Mutating a minibinder against a sodium-type flagellar motor component

The target is a sodium-type flagellar motor component from Thermodesulfobacteriota, or possibly one domain of it.

Target sequence: MLNYLDKNDWETGLNYLFKSAEGGYELAYGDIGTILFLYKEDISSAEEWFEKAEDADCFLAPSAYYYGLLLGNEKGDTVKSLKYFRKSAEEGFELAYGELGFLLYLEKIDIDEAEEWFEKADAADCLEAPHAYEYGNLLIKERGDIEKGNFYLKKAENDGY

Starting minibinder: MRFSDRRRRYLDEHLLFAIYVAESFADLLEELNEDLHSEVAKEFAEIYKKVYSSDDFLAAYEEAQKEIKDLWERIKSQ

Predicted complex (target, then binder):
């Protein structure tokens, strides 16, 4: 069993992924991008491999989530980040729920939908502190629900936000 | 690195499974007729997709290992 917190383990895994990709296994593209992004921290190479996955239409939910993170955090491409978080969330990847709600609310794209995704994130125990903070704001400012809103603001504060 | 315990667990499980599938396919490529590479790659992709959608990751991982072994035996018997 490989341990991806150990840098030597991710290098071995990456080599197998490269070989499988060369053999036509296109689902490897997104996983290559993910390892490059998170473990090697090679943003340029990660982006190239995520683009290969995009061109092949071979994203699975976890890889779409990490591409969404790269697009938002490293490229400032909020529109495309939203697209990939939505793909990830709609395929059931629970870590994407809060990110999708977060962007839908902050960019004022769809407040009703943002609330639904925040609720899904909380139900899955995947509502991170920044997500809880903005959900609290949504409840107070858009719903007038002060008590529930303050609950989520306190939840964010308790997580060190 | 600022991963929650939940995010870390999902990452570890996903990548372990992805690498297992990739390793199995990469090892088979050396014995596989090049005409069959694309077709077999698609079969490996279907195994990964089916298992990935499961509610019980460990049970799904064990089933994927069985399906890959069966696929390997079928291909090598040709």
């Amino acid at each position: 069993m490989l341990n991806y917190l150990d840098k030597n383990d991710w290098e071995t895994g990456l080599n197998y992924l490269f070989k499988s990709a060369e053999g036509g296994y296109e689902l490897a593209y997104g996983d290559i991008g993910t390892i490059l992004f998170l473990y090697k921290e090679d943003i340029s190479s990660a982006e190239e491999w995520f683009e290969k996955a995009e061109d092949a239409d071979c994203f699975l939910a976890p890889s779409a989530y990490y591409y969404g993170l790269l697009l938002g955090n490293e490229k400032g491409d909020t529109v495309k980040s939203l697209k990939y978080f939505r793909k990830s969330a709609e395929e059931g990847f629970e870590l994407a729920y809060g990110e999708l709600g977060f962007l839908l609310y902050l960019e004022k794209i769809d407040i009703d939908e943002a609330e639904e995704w925040f609720e899904k994130a909380d139900a899955a125990d995947c509502l991170e502190a920044p997500h809880a903070y903005e959900y609290g704001n949504l409840l107070i400012k858009e719903r007038g629900d002060i008590e529930k809103g303050n609950f989520y603001l306190k939840k964010a504060e308790n997580d060190g936000y | 690195m600022r991963f929650s315990d939940r995010r870390r667990r999902y990452l570890d499980e996903h990548l372990l499974f992805a690498i297992y599938v990739a390793e199995s396919f990469a090892d088979l490529l050396e014995e596989l007729n090049e005409d069959l590479h694309s077709e077999v790659a698609k079969e490996f992709a279907e195994i990964y997709k089916k298992v990935y959608s499961s509610d019980d990751f460990l049970a799904a991982y064990e089933e994927a290992q069985k399906e890959i072994k069966d696929l390997w035996e079928r291909i090598k018997s040709q």

All structures and changes in binding described here are computed predictions, not measurements.

Trial 1. The binder's Arg8 is mutated to Gln and Leu16 to Asp, both in helix 1, and the modelled interface improves. Leu16 packed against target Leu2 and Tyr4, whereas Asp16 hydrogen-bonds to the backbone of Asn3 and Tyr4 in that same loop. Position 8 only grazes the target before and after, so the carboxylate meeting exposed backbone is the likelier source of the gain. This becomes the working design.

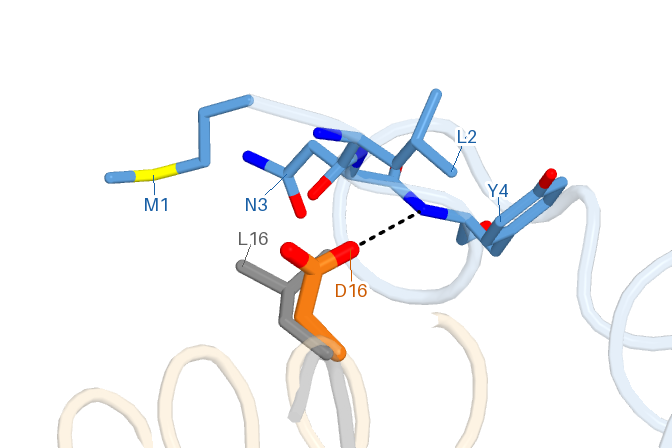
Leu16 to Asp, with the old side chain in gray, the new one in orange and target Met1, Leu2, Asn3 and Tyr4 in blue. Dashes in these pictures mark polar contacts in a single prediction; some don't hold up in repeat predictions, and the text doesn't count them.

Trial 2. His14 to Tyr, in helix 1, is predicted to strengthen binding. In the working design the histidine has no stable contact. The longer tyrosine hydrogen-bonds to target Asp31 and packs against Thr34, Pro62, Ser63 and Tyr66, apparently suiting a site that offers both a surface for a ring and an acceptor for a hydroxyl. The mutation is kept.

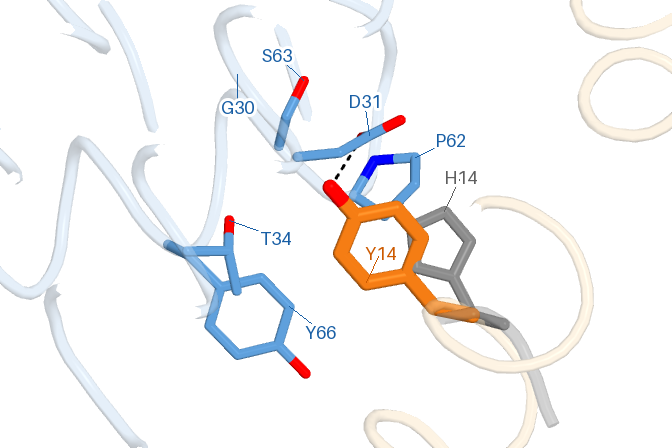
His14 to Tyr among target Asp31, Thr34, Pro62, Ser63 and Tyr66.

Trial 3. With Met1 to Asn, Leu15 to Tyr and Ala45 to Val, the modelled interface deteriorates sharply. Asn1 loses methionine's packing on target Phe37 and Asn73. Tyr15 leaves the leucine's hydrophobic partners, target Leu5, Ile35 and Tyr39, for a site around Asp31, Thr34, Ser63 and Tyr66. Val45 keeps alanine's contacts. New hydrogen bonds from Tyr15 seem not to repay the lost packing, and the set is discarded.

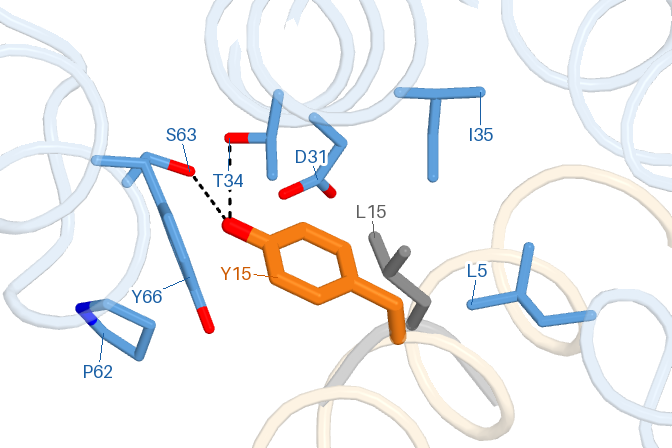
Leu15 to Tyr near target Leu5, Asp31, Thr34, Ile35, Ser63 and Tyr66.

Trial 4. Tyr14 to Ser and Tyr48 to Leu have a strongly negative predicted effect. Serine makes none of the contacts of Tyr14. In helix 2, Leu48 still packs on target Leu27 and Leu60 but loses Tyr25 and Asp31. Both tyrosine hydrogen bonds to Asp31 thus disappear, and given trial 2, the loss at position 14 probably matters. Both tyrosines stay.

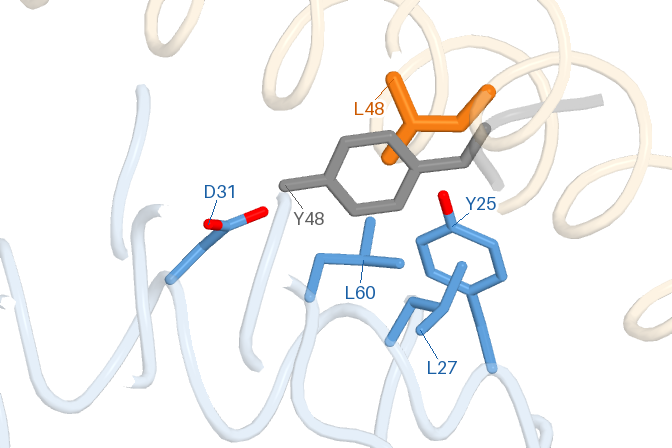
Tyr48 to Leu beside target Tyr25, Leu27, Asp31 and Leu60.

Trial 5. Glu23 to Lys, in helix 1, leaves predicted binding about the same. Glutamate hydrogen-bonded to target Tyr4 and packed on Tyr16; lysine packs on both rings without the hydrogen bond. The sign of the charge seems unimportant here, and the working design is unchanged.

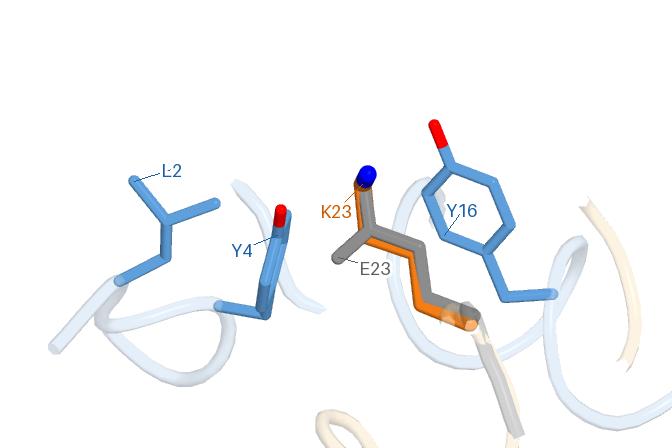
Glu23 to Lys near target Leu2, Tyr4 and Tyr16.

Trial 6. Glu23 to Lys is combined with Tyr48 to Val and Tyr52 to Val, and the predicted effect is positive. Lys23 packs on target Tyr16. Val48 retains only target Leu60, giving up the hydrogen bond to Asp31, while Val52 keeps Leu60 and Pro62. Elsewhere, the binder's Met1 and Phe3 gain target Leu69.

Because Lys23 alone was neutral, the valines probably contribute, perhaps by letting helix 2 settle more easily against a nonpolar loop. That Tyr48 can be replaced also points to Ser14 as the trouble in trial 4. All three mutations enter the working design.

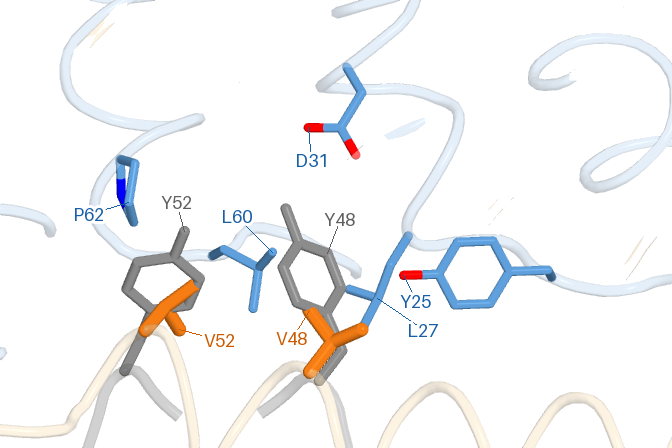
Tyr48 to Val and Tyr52 to Val, with target Tyr25, Leu27, Asp31, Leu60 and Pro62.

Trial 7. Tyr10 to Phe and Ala26 to Val, both in helix 1, make little predicted difference. Phe10 packs on target Pro62, Phe93 and Leu95 just as tyrosine did. Val26 rests on target Tyr16, Lys19 and Ser20, where alanine made only glancing contact, but the added packing brings no evident gain. Neither is adopted.

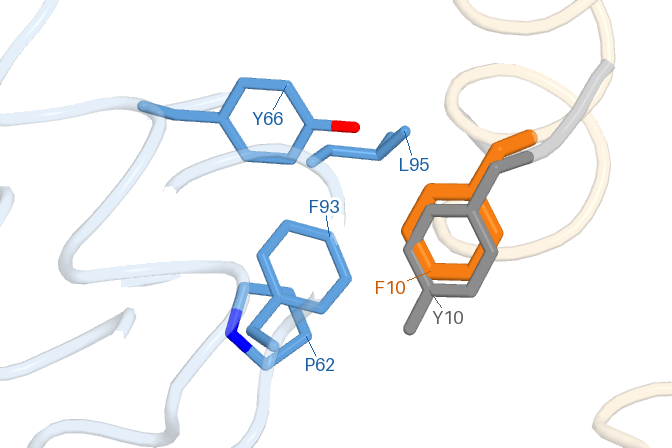
Tyr10 to Phe against target Pro62, Tyr66, Phe93 and Leu95.

Trial 8. Met1 to Gln, Leu15 to Glu and Gln65 to Leu are predicted to weaken binding greatly. Gln1 abandons target Phe37, Leu38, Leu69 and Asn73. Glu15 loses target Ile35 and Tyr39 and brings a negative charge near Asp31. Position 65, in helix 3, remains peripheral. Lost hydrophobic packing and charge repulsion are both plausible causes, and the set is rejected.

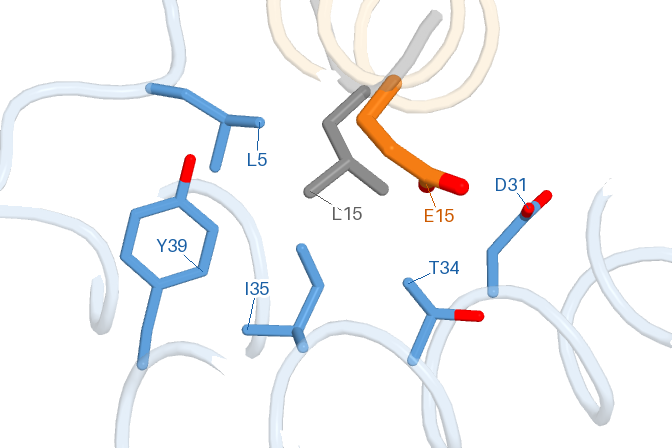
Leu15 to Glu near target Leu5, Asp31, Thr34, Ile35 and Tyr39.

Trial 9. After Arg2 to Asn, Tyr10 to Phe and Glu13 to Ala, the modelled interface is no better or worse. Neither residue at position 2 holds a contact, Ala13 gives up only a faint touch on target Leu2, and Phe10 preserves the ring's packing. The working design stands.

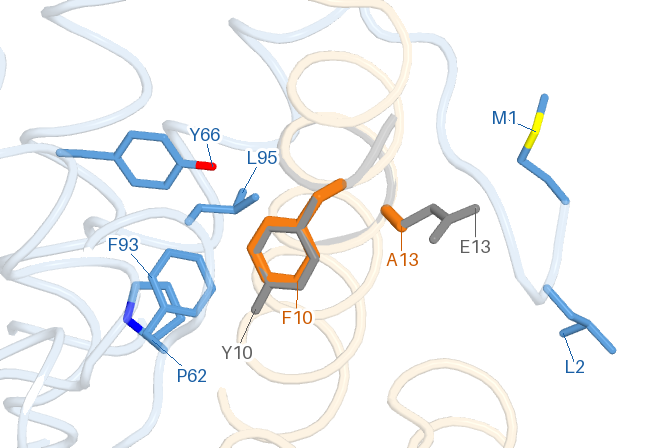
Tyr10 to Phe and Glu13 to Ala, with target Leu2, Pro62, Phe93 and Leu95.

Trial 10. Phe3 to Tyr, Lys23 to Thr and Leu29 to Ala have a large negative predicted effect. In the binder's opening loop, Phe3 packed on target Leu38 and Leu69, but Tyr3 only brushes Tyr65, Tyr66 and Leu69. Thr23 keeps target Tyr16, and Ala29 loses marginal contacts. A hydroxyl ill suited to the leucine patch is the likeliest explanation, though it is not tested alone. None is kept.

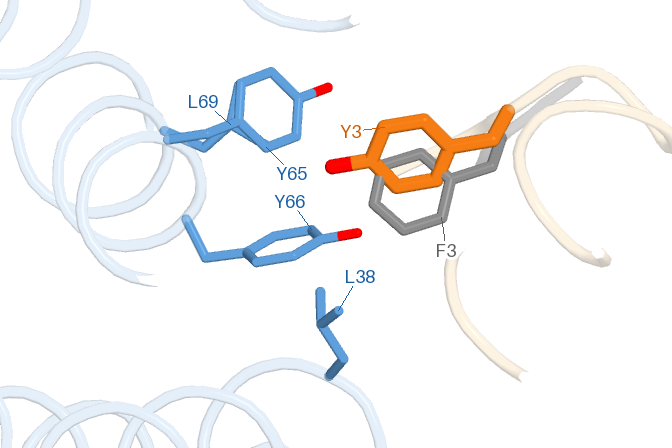
Phe3 to Tyr beside target Leu38, Tyr65, Tyr66 and Leu69.

Trial 11. Tyr10 to Phe by itself is neutral in the prediction. Both rings cover target Pro62, Phe93 and Leu95, so the hydroxyl appears dispensable on this nonpolar surface. Tyr10 remains.

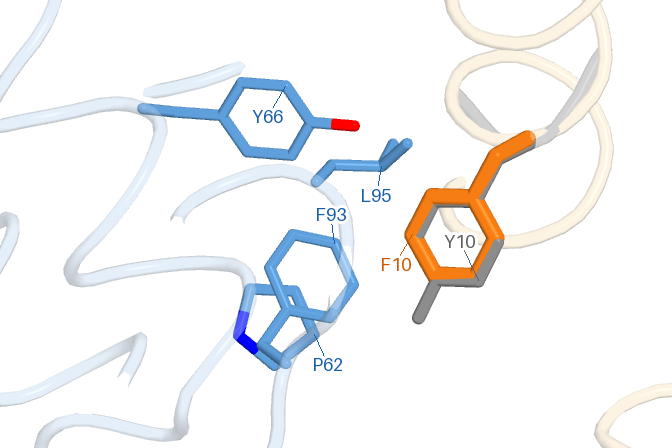
Tyr10 to Phe with target Pro62, Tyr66, Phe93 and Leu95.

Trial 12. When Arg6 is mutated to Lys and His37 to Trp, the modelled interface deteriorates. Lys6 keeps arginine's hydrogen bond to the backbone of target Asp125, adds one to Ala124 and forms a salt bridge with Asp125. Trp37, in helix 2, packs on target Gly23, which histidine scarcely reached. These local gains do not explain the result, although the binder's Arg7 does lose its hydrogen bonds to the backbone of target Leu95 and Cys126. The pair is dropped.

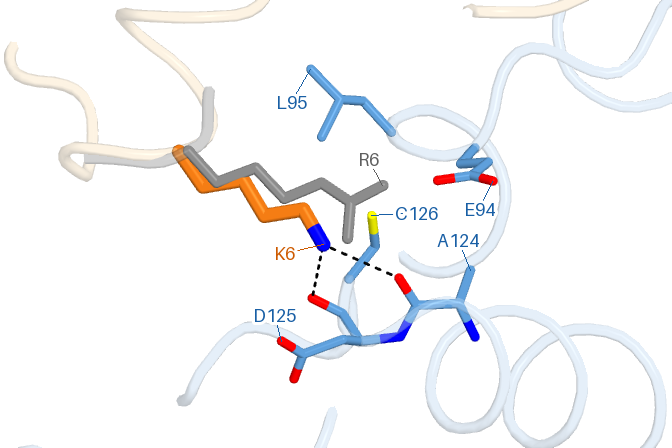
Arg6 to Lys near target Ala124, Asp125 and Cys126.

Trial 13. Met1 to Trp, Asp16 to Val and Tyr61 to Lys are predicted to weaken binding. Trp1 lies on target Glu128, Ala129 and Pro130, away from methionine's patch, and the binder's Phe3 loses its leucine partners. The valine side chain cannot reproduce the hydrogen bonds from Asp16 to the backbone of target Asn3, Tyr4 and Leu5. Lys61, in helix 3, loses only a slight contact. Either of the first two mutations could account for the decline, and all are discarded.

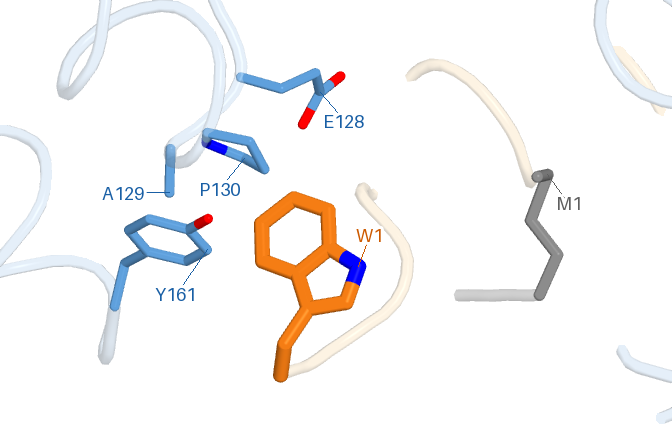
Met1 to Trp near target Glu128, Ala129 and Pro130, with the old binder superimposed on the new pose.

Trial 14. With Tyr14 to Trp, Ala18 to Gly and Val21 to Thr, predicted binding falls steeply. Trp14 packs on target Pro62 and Phe93, losing Tyr66 and the hydrogen bond to Asp31. Gly18 and Thr21 loosen their contacts with target Asp31 and Tyr25, respectively, and glycine may also destabilize helix 1. The blame cannot be apportioned, but ring size alone seems no substitute for tyrosine's fit. The working design is retained.

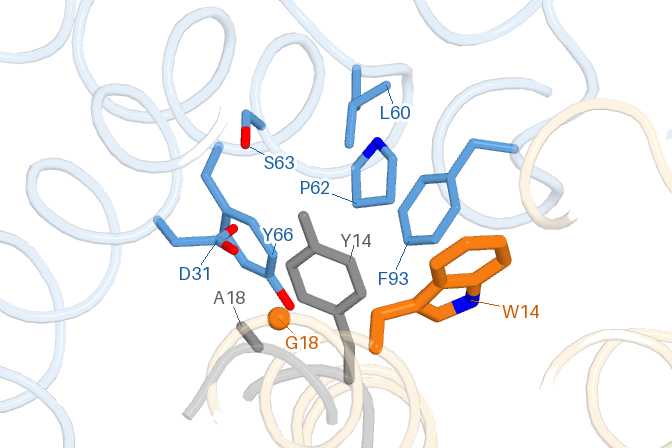
Tyr14 to Trp and Ala18 to Gly, with target Asp31, Pro62, Tyr66 and Phe93.

Trial 15. Arg6 to Lys together with Tyr10 to Phe leaves the modelled interface about as good as before. Lys6 hydrogen-bonds to the backbone of target Ala124 and Asp125, and Phe10 keeps its usual partners. Since lysine is tolerated here, Trp37 becomes the stronger suspect in trial 12. Neither mutation is carried forward.

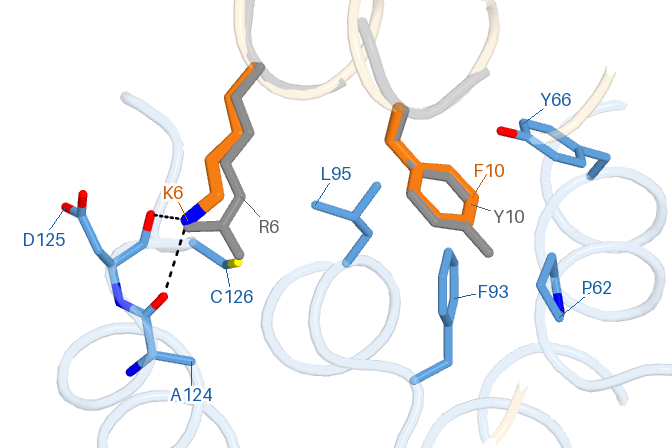
Tyr10 to Phe and Arg6 to Lys, with target Pro62, Phe93, Leu95, Ala124 and Asp125.

Trial 16. Ile68 to Leu has no appreciable predicted effect. This helix 3 position makes no lasting target contact with either of these similar side chains, and Ile68 stays.

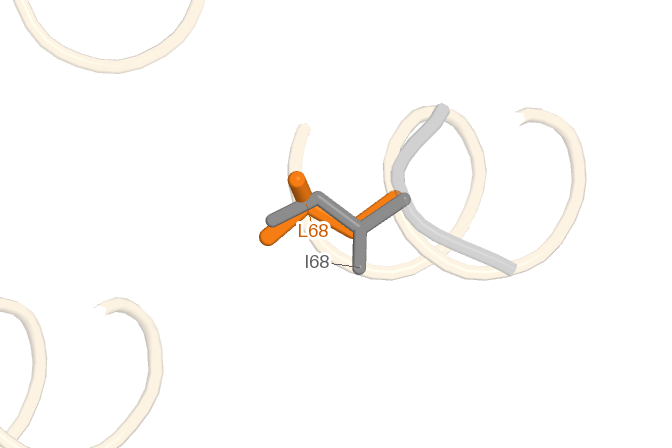
Ile68 to Leu, with no target residue near enough to be drawn.

Trial 17. For Glu13 to Leu, Ala45 to Val and Gln65 to Ile, the predicted effect is negative. Leu13 and Ile65 lose fleeting contacts with target Leu2 and Tyr4, respectively. Val45 adds target Tyr25 to alanine's contact with Leu27, while the binder's Ala41 loses Tyr25. Crowding is possible, but the contacts give no clear cause. The set is not kept.

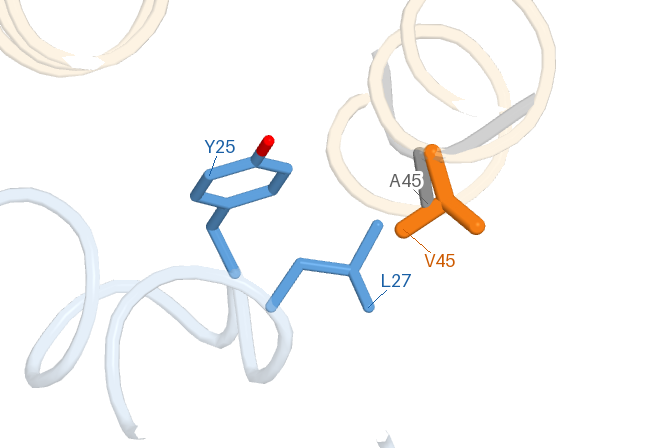
Ala45 to Val against target Tyr25 and Leu27.

Trial 18. Lys49 to Arg, in helix 2, leaves predicted binding essentially unchanged. Both pack on target Leu27, probably through their aliphatic stems, so the type of charged tip seems to matter little. Lys49 is retained.

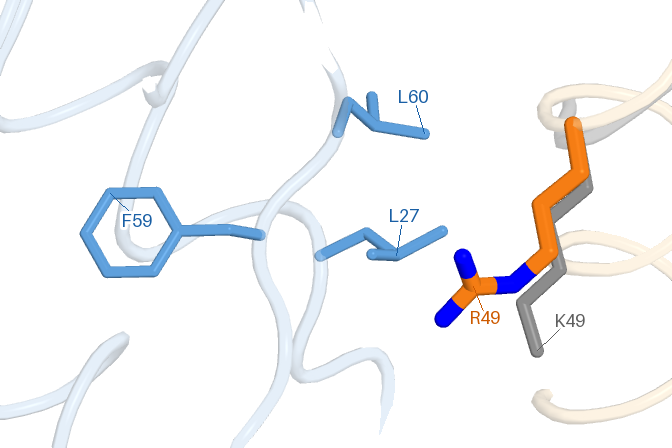
Lys49 to Arg near target Leu27, Phe59 and Leu60.

Trial 19. Phe3 to Tyr and Glu13 to Lys are predicted to weaken binding. Tyr3 leaves target Leu38 and Leu69 to hydrogen-bond with Glu99 and pack on Glu128, and the binder's Met1 loses Phe37, Leu38 and Leu69. Lys13 has no steady partner. As in trial 10, tyrosine fails to hold the leucine patch, suggesting that the new hydrogen bond is a poor trade. The pair is rejected.

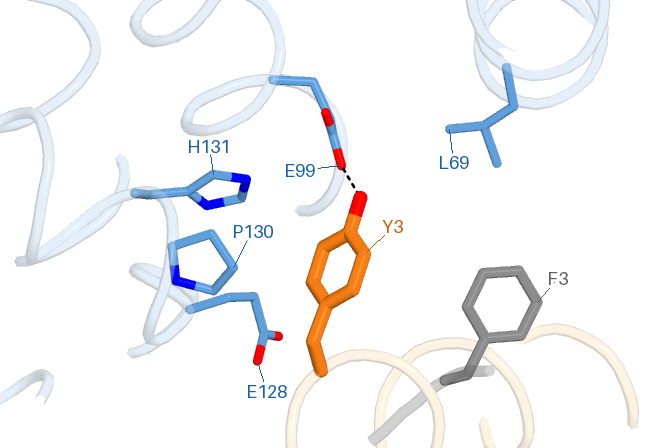
Phe3 to Tyr near target Leu69, Glu99 and Glu128, with the old binder superimposed on the new pose.

The best design is therefore the one from trial 6, carrying Arg8 to Gln, His14 to Tyr, Leu16 to Asp, Glu23 to Lys, Tyr48 to Val and Tyr52 to Val. Its interface is modelled with confidence, and it is predicted to bind far better than the starting design.

Final sequence: MRFSDRRQRYLDEYLDFAIYVAKSFADLLEELNEDLHSEVAKEFAEIVKKVVSSDDFLAAYEEAQKEIKDLWERIKSQ

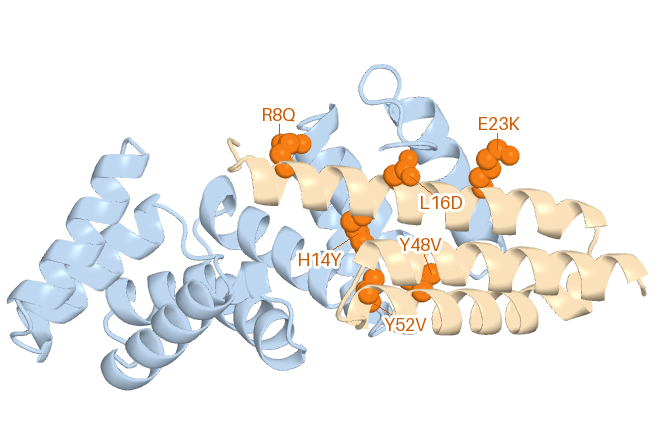
The final complex, with the target in pale blue, the binder in pale orange and the side chains that differ from the start as orange spheres.

For this target, the predictions favor a binder that pairs hydrophobic packing with a few well-placed hydrogen bonds, mostly from helix 1. Tyr14, the only gain shown by a single mutation, bonds to target Asp31 while covering Pro62 and Tyr66. Asp16 engages the backbone of target Asn3 to Leu5. Arg7 reaches target Tyr65 and Glu128, and either Arg or Lys at position 6 meets the backbone of Asp125.

The favored nonpolar contacts are Met1 and Phe3 on the patch around target Leu38 and Leu69, Leu15 on target Ile35 and Tyr39, and Tyr or Phe at position 10 on target Pro62, Phe93 and Leu95. In helix 2, compact valines at 48 and 52 suit the loop bearing target Leu60 and Pro62. Positions 23, 49 and 68 tolerate the single substitutions tried.

The predictions disfavor replacing Met1, Tyr14, Leu15 or Asp16 with the residues tested, adding a hydroxyl to Phe3, or placing an acid at position 15 near target Asp31. Added bulk at 37 or 45 is also suspect. Each of these cautions rests on mutations made in combination, so each remains an inference.